# Reading the interface of a minibinder for a YetF domain

The starting design is an 86-residue minibinder that lays its first strand along a strand of its target, a YetF domain-containing protein from Clostridium, and rests its second helix across the target's sheet.

Target sequence: MVNDIIIDGKIVDKNLKIAGIDKKWLQSELKKKSINNIEEVFYAGVDKNKKLIISKKYPDDFNPENKFGIQ

Starting design: QLKKWTVEIEVEVDKDEYEIVEELFEENLEGKSDDVEILEVKRKEDEDSATITFVFGFYEDREGVIKFLRELFKKVKEELEEYEEQ

Computed backbone of the complex, before any changes:
């Protein structure tokens, strides 16, 4: 089962505890994925095996209102 | 107003699982809506694991994108767990 651990750049501390994960481990995993600022994360979930699923925001220059490259 | 987001998903998997996980994500992304367009799929392999990266476009507001991601991950993990239980 997947537990929500980061929503819209904010850690869900309660769910870290449920998943048996400390914040130090989470920060290390984020750095491995070149994520230095938690606000870059749209959503992160972890399964029962501590496998991380992360979605992050693409750079602002892909915003449709400002830059939609191929258009 | 709705916006088109470019969203990146990174999934860490065991090497034995990357093909099925990739397939499950692709099926669930394409099956969810005509508003989803897969732009790129990348793989990175280490000695014991692999990371699959999906880049896709999605038309929603910010809150809708987050809800979609939560539901997508939940569904894929449920399907993977059913596969592993066989």
């Amino acid at each position: 089962m997947v537990n929500d651990i980061i929503i819209d750049g904010k850690i869900v501390d309660k769910n870290l505890k449920i998943a048996g994960i400390d914040k130090k481990w989470l920060q290390s995993e984020l750095k491995k994925k070149s994520i230095n600022n938690i606000e870059e994360v749209f959503y992160a979930g972890v399964d029962k095996n501590k496998k991380l699923i992360i979605s992050k925001k693409y750079p602002d220059d892909f915003n449709p209102e400002n830059k939609f490259g191929i258009q | 107003q709705l916006k088109k987001w470019t969203v990146e998903i990174e999934v860490e998997v065991d090497k034995d699982e990357y093909e099925i996980v990739e397939e499950l994500f692709e099926e669930n992304l394409e099956g969810k809506s005509d508003d989803v367009e897969i732009l790129e799929v990348k793989r990175k392999e280490d000695e014991d694991s692999a990371t699959i990266t999906f880049v896709f476009g999605f038309y929603e507001d910010r809150e809708g994108v987050i809800k979609f991601l939560r539901e997508l991950f939940k569904k894929v993990k449920e399907e993977l767990e059913e596969y592993e239980e066989q």

The binder's Glu8, Glu10 and Glu12 form backbone hydrogen bonds with target Lys56, Ile54 and Leu52. On the helix, Leu69 and Phe73 cover the sheet, while Arg62, Arg70 and Lys77 form salt bridges with target Asp8, Asp4 and Asp47. Residues belong to the binder unless marked as the target's.

All structures and outcomes here come from computed predictions of the interface, not from measurements.

## Round 1

Problem: What is the effect of methionine in place of Phe73?

Solution: It is predicted to be harmful. The helix's phenylalanine lies against target Tyr43, Ile53 and Ser55, and with methionine the binder cannot be placed reliably. A flexible chain may be a poor stand-in for a flat ring.

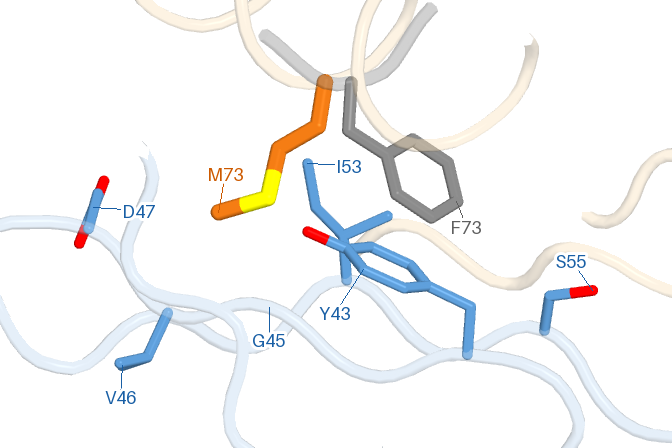
Methionine (orange) in place of Phe73 (gray), with target residues in blue, including Tyr43, Ile53 and Ser55. Only one of the repeated predictions is pictured each time, with dashes for its possible hydrogen bonds; the text counts only contacts that most of the models share.

## Round 2

Problem: How does leucine in place of Phe73 fare?

Solution: This too is predicted to be harmful, leaving the pose uncertain. Leucine is hydrophobic but branched, which suggests that shape matters here as well as greasiness.

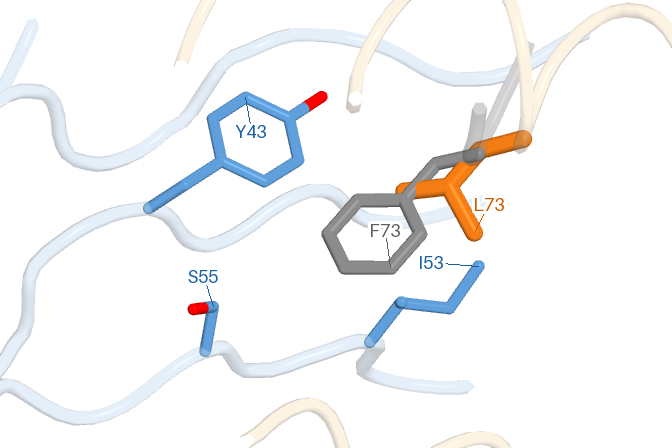
Leucine in place of Phe73, with target Tyr43, Ile53 and Ser55.

## Round 3

Problem: What follows from lysine in place of Glu8 and serine in place of Asp14?

Solution: The pair is predicted to be harmful, and no dependable pose emerges. The original strand and loop acids pair with target Lys56 and Lys51. Losing those attractions may be responsible, though neither substitution is tested alone.

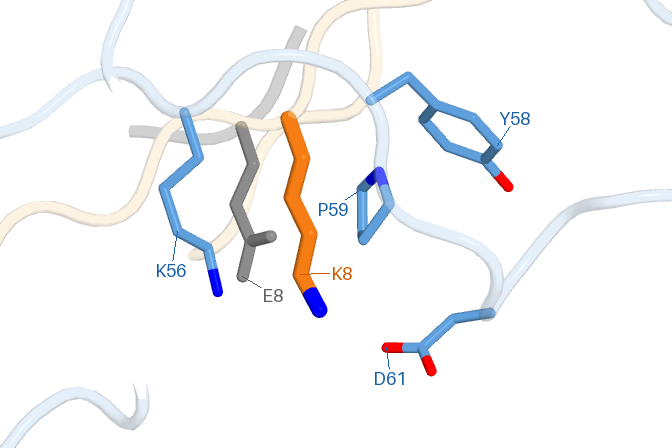
Lysine in place of Glu8, with target Lys56 and Tyr58.

## Round 4

Problem: What about valine in place of Lys4, tryptophan in place of Glu10 and aspartate in place of Arg70?

Solution: Together they are predicted to be very harmful. Originally Lys4 touches target Phe68, Glu10 pairs with the target's strand and Arg70 bridges to target Asp4. Aspartate could repel that acid, but the variant has no trustworthy pose to show it.

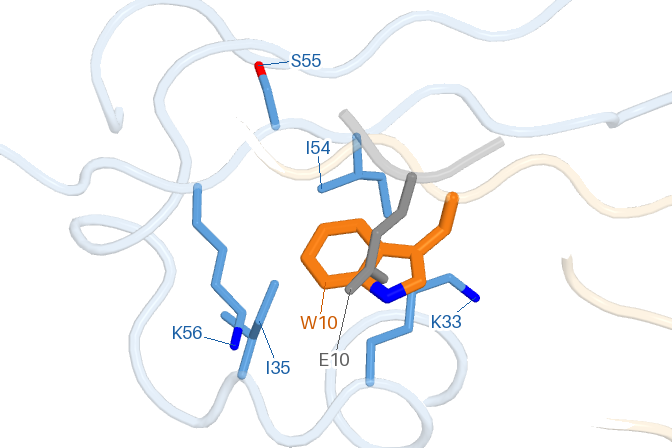
Tryptophan in place of Glu10, with target Lys33 and Ile54.

## Round 5

Problem: What happens with tyrosine in place of both Ile66 and Glu78, and glutamine in place of Phe73?

Solution: These helix substitutions are predicted to be very harmful, with the binder's placement unresolved. Beforehand, Ile66 touches target Asp8 and Glu78 has no lasting partner. Losing the ring at 73 is a plausible contributor, given rounds 1 and 2.

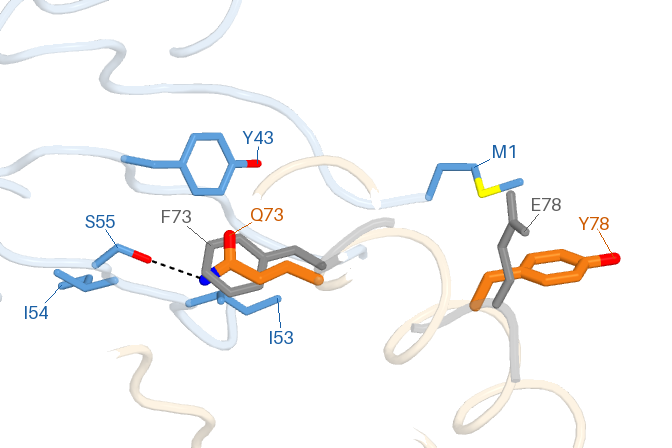
Glutamine in place of Phe73 and tyrosine in place of Glu78, with target Met1, Tyr43 and Ile53.

## Round 6

Problem: How do valine in place of Ile9 and leucine in place of Arg62 fare?

Solution: They are predicted to be harmful, and yield no reliable pose. Ile9 only grazes the target's strand, while Arg62 meets target Phe42 and Asp8. Leucine cannot keep the salt bridge, but the shorter valine may also matter.

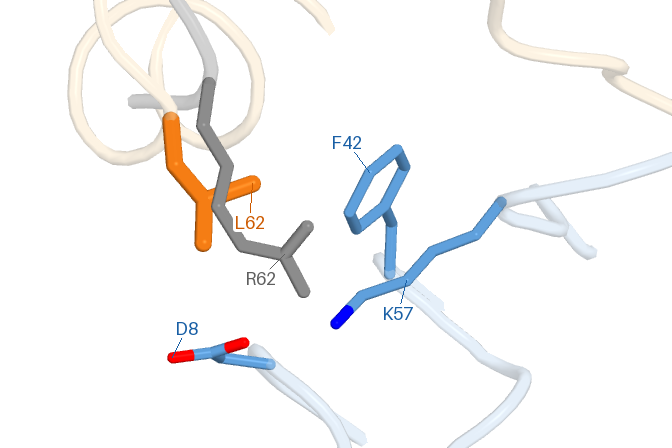
Leucine in place of Arg62, with target Asp8, Phe42 and Lys57.

## Round 7

Problem: What comes of aspartate in place of Glu8 and serine in place of Glu81?

Solution: The pair is predicted to be harmless but brings no gain, so the starting design remains the running best. Aspartate keeps hydrogen bonds to target Ser55 and Lys56 but loses the salt bridge, and serine gives up a hydrogen bond to target Met1. Both losses appear tolerable.

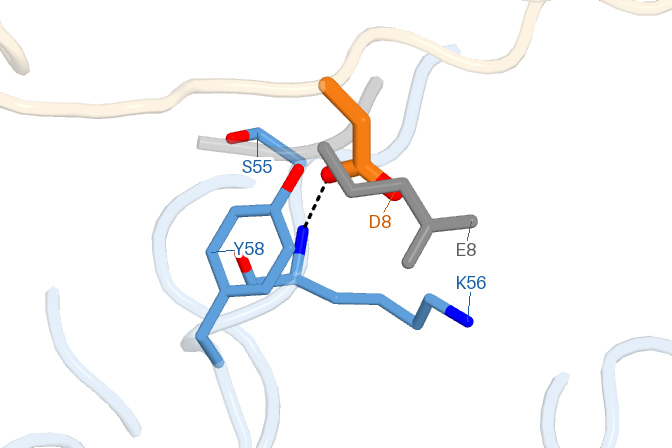
Aspartate in place of Glu8, with target Ser55, Lys56 and Tyr58.

## Round 8

Problem: What does aspartate in place of Glu12 do?

Solution: It is predicted to be helpful and enters the running best. This strand position keeps its backbone bond to target Leu52 and stays near the like-charged target Glu29, but gains a salt bridge to target Lys33 and packing against target Lys51 and Leu52. The shorter acid seems to fit better, although some contacts earlier in the strand lapse.

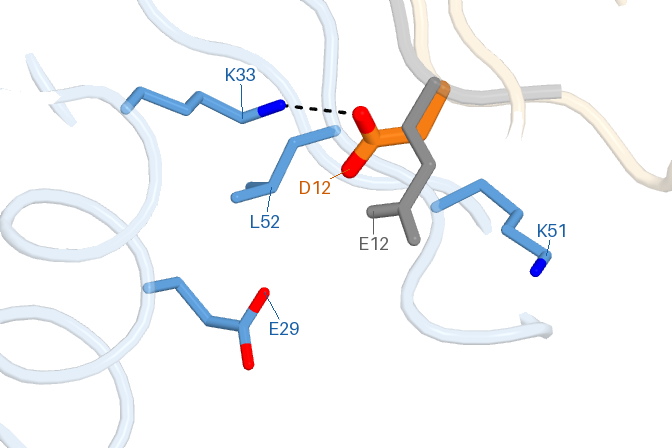
Aspartate in place of Glu12, with target Glu29, Lys33, Lys51 and Leu52.

## Round 9

Problem: What about histidine in place of Lys4, leucine in place of Glu8 and glutamine in place of Asp12?

Solution: The set is predicted to be harmful. Position 4 stays peripheral, and Leu8 trades a hydrogen bond to target Tyr58 for contacts with target Lys56. Gln12 reduces the bridge with target Lys33 to a hydrogen bond, and Lys77 loses its own bridge, so weaker charge pairing may be the cause.

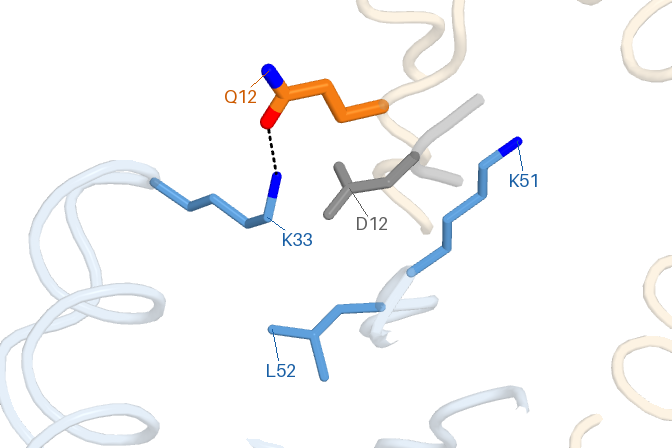
Glutamine in place of Asp12, with target Lys33, Lys51 and Leu52.

## Round 10

Problem: How do tyrosine in place of Val55 and histidine in place of Phe73 fare?

Solution: They are predicted to be harmless, but are not adopted. Tyr55, on the third strand, reaches target Pro64, and histidine covers target Val2, Gly45 and Ile53 as phenylalanine does. The binder shifts, gaining a backbone bond at Thr6 but losing those at Glu8 and Glu10, perhaps an even trade overall.

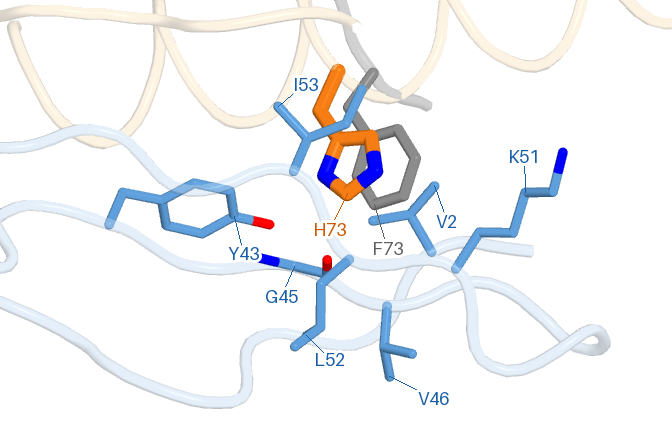
Histidine in place of Phe73, with target Val2, Tyr43, Gly45 and Ile53.

## Round 11

Problem: What follows from arginine in place of Phe73 and valine in place of Glu81?

Solution: This combination is predicted to be very harmful, and no credible pose remains. It puts a charge where the ring covers a largely nonpolar patch and removes Glu81's salt bridge with target Lys48. Either could contribute.

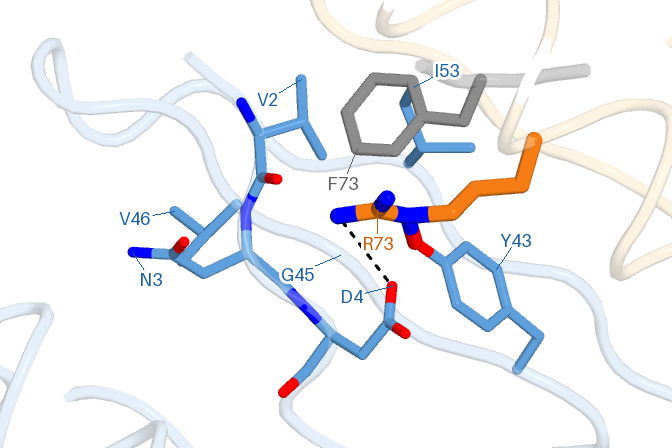
Arginine in place of Phe73, with target Val2, Gly45, Val46 and Ile53.

## Round 12

Problem: What happens with arginine in place of Lys4, leucine in place of Ile9 and tyrosine in place of Val55?

Solution: The trio is predicted to be helpful and is carried forward. Arg4 and Tyr55 lie against target Phe68 and Phe62, where their predecessors make little contact. Leu9 stays on target Ile53 but leaves target Ser55. Added packing on the target's loop may explain the shared gain.

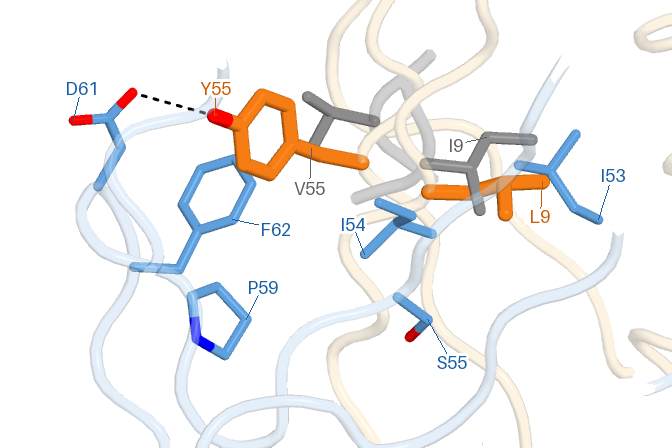
Leucine in place of Ile9 and tyrosine in place of Val55, with target Ile53 and Phe62.

## Round 13

Problem: What comes of leucine in place of Val65 and histidine in place of Phe73?

Solution: Predicted to be helpful, this helix pair joins the running best. Leu65 touches target Phe42, as valine does, and His73 keeps target Val2, Gly45, Val46 and Ile53 while leaving target Asp47. Such similar contacts do not explain the gain, though they support a preference for a flat ring at 73.

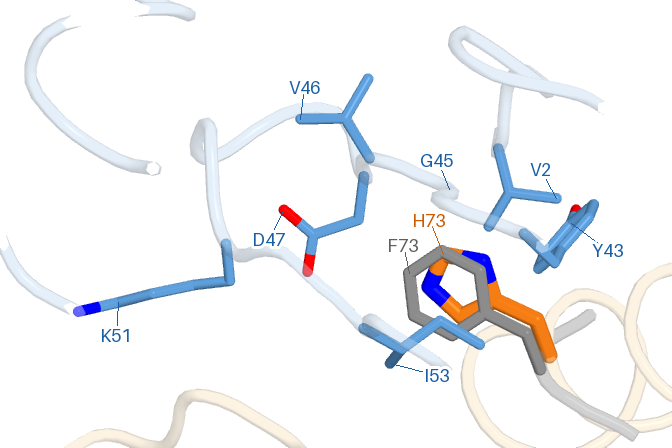
Histidine in place of Phe73, with target Val2, Gly45, Val46, Asp47 and Ile53.

## Round 14

Problem: How do valine in place of Thr6 and lysine in place of Arg70 fare?

Solution: They are predicted to be very harmful, leaving the binder without a clear placement. Thr6 merely brushes target Tyr58, whereas Arg70 bridges to target Asp4. Lysine keeps the charge but may lack arginine's reach and forked hydrogen bonding.

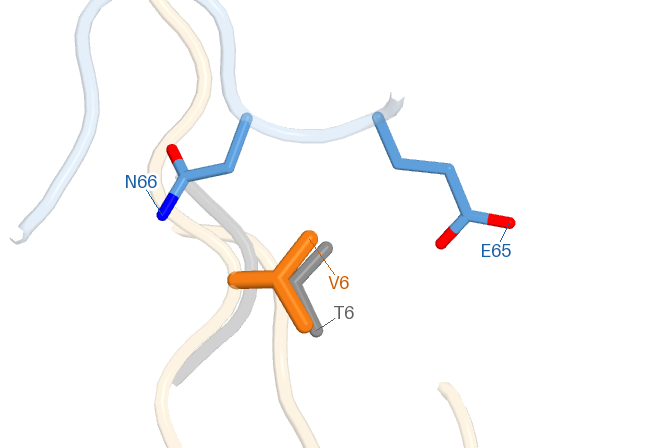
Valine in place of Thr6, overlaid on the earlier design's pose, with target Glu65 and Asn66.

## Round 15

Problem: What does tryptophan in place of Arg70 do?

Solution: It is predicted to be very harmful. Tryptophan still touches target Asp4 but forms no salt bridge, and Leu9 and Leu69 lose their packing on target Ile53 and Tyr43. Bulk apparently cannot replace the charge pair.

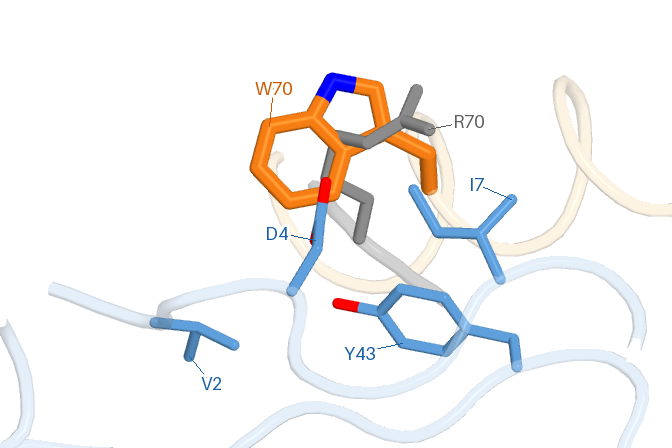
Tryptophan in place of Arg70, with target Asp4 and Tyr43.

## Round 16

Problem: What is the effect of valine in place of Thr6 alone?

Solution: It is predicted to be harmless, and is not kept. Valine adds contacts with target Phe62 and Pro64 without evident benefit. This points to Lys70 as the source of harm in round 14.

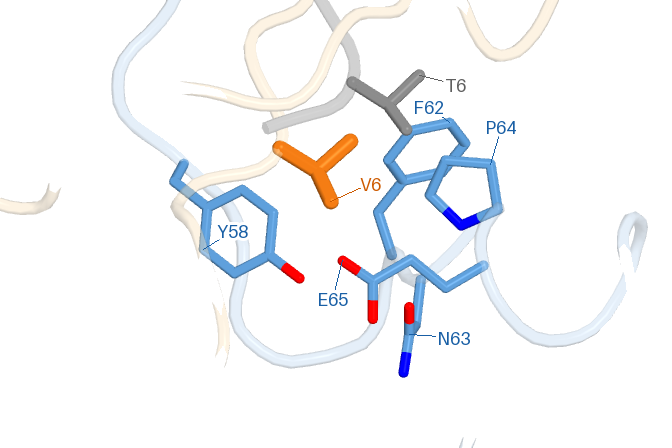
Valine in place of Thr6, with target Tyr58, Phe62 and Pro64.

## Round 17

Problem: What about lysine in place of Arg4, alanine in place of Val11 and tyrosine in place of Lys77?

Solution: Together they are predicted to be harmful. Position 4 loses a faint contact, and Ala11 still meets target Ile53. Tyr77 retains packing on target Val2 and Asp47 but forfeits the salt bridge, a possible cause that is not isolated.

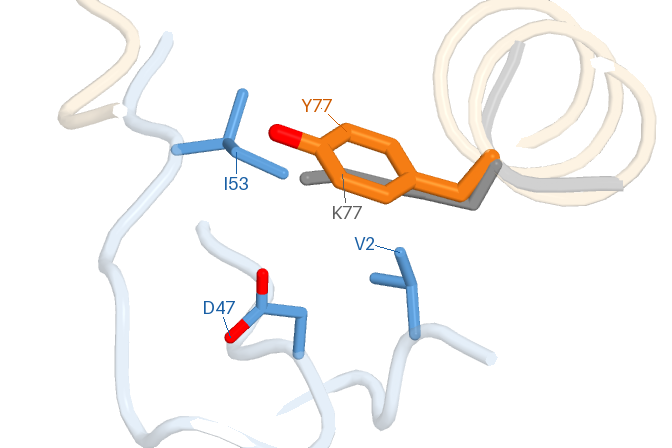
Tyrosine in place of Lys77, with the old binder overlaid on the new pose beside target Val2, Asp47 and Ile53.

## Round 18

Problem: How does glutamate in place of Arg62 fare?

Solution: The charge reversal is predicted to be harmless, though the running best keeps arginine. Glutamate stays on target Phe42 and bridges to target Lys57 instead of target Asp8, which may offset sitting near that acid.

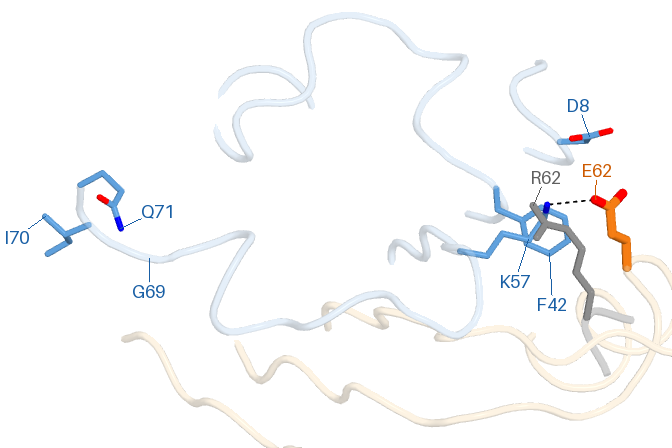
Glutamate in place of Arg62, with target Asp8, Phe42 and Lys57.

## Round 19

Problem: What does isoleucine in place of Glu10 do?

Solution: It is predicted to be helpful and is kept. The backbone bond to target Ile54 persists, while packing replaces a salt bridge with target Lys33. The binder shifts, and Asp12 gains a hydrogen bond to target Leu52. Isoleucine favors strands and may suit the lysine's nonpolar stem.

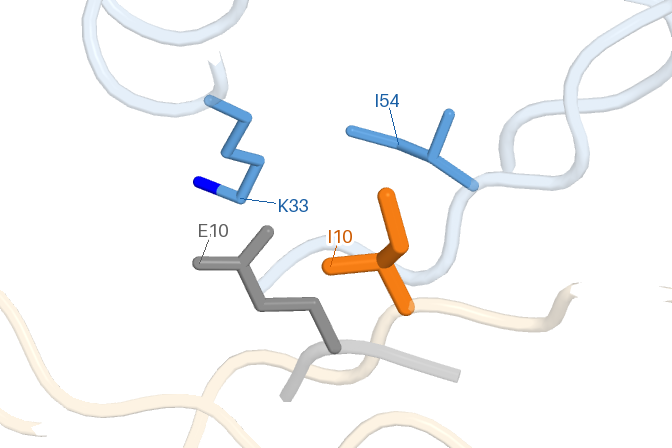
Isoleucine in place of Glu10, with target Lys33 and Ile54.

## What this target wants

The overall best design comes from round 19 and is predicted to be far better than the start. It carries Arg4, Leu9, Ile10, Asp12, Tyr55, Leu65 and His73.

Final design: QLKRWTVELIVDVDKDEYEIVEELFEENLEGKSDDVEILEVKRKEDEDSATITFYFGFYEDREGLIKFLRELHKKVKEELEEYEEQ

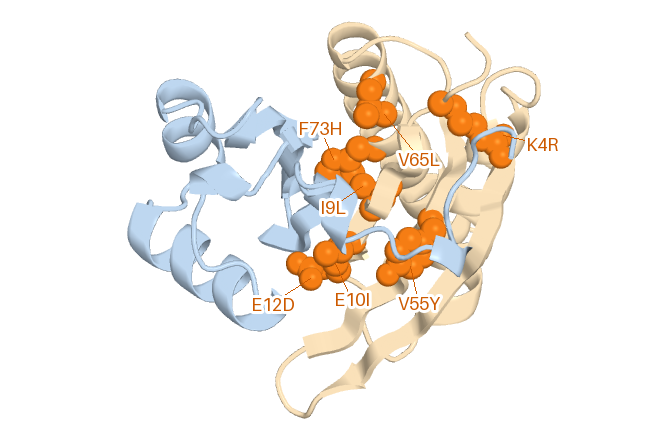
The final complex, with the target pale blue, the binder pale orange and the substituted side chains as orange spheres.

The predictions favor a binder strand paired with the target's, with nonpolar side chains at 9 and 11 on target Ile53, and isoleucine at 10 and aspartate at 12 beside target Lys33. On the helix, they favor arginine at 70 for target Asp4, a flat ring at 73 over target Gly45 and Ile53, and probably lysine at 77 for target Asp47. Nonpolar residues at 65, 66 and 69 cover target Phe42 and Tyr43, while 62 accepts either charge.

The predictions argue against methionine or leucine at 73 and against replacing Arg70, apparently even with lysine. Removing the acids at 8, 12 and 14 also looks unfavorable, though that evidence comes only from combined substitutions.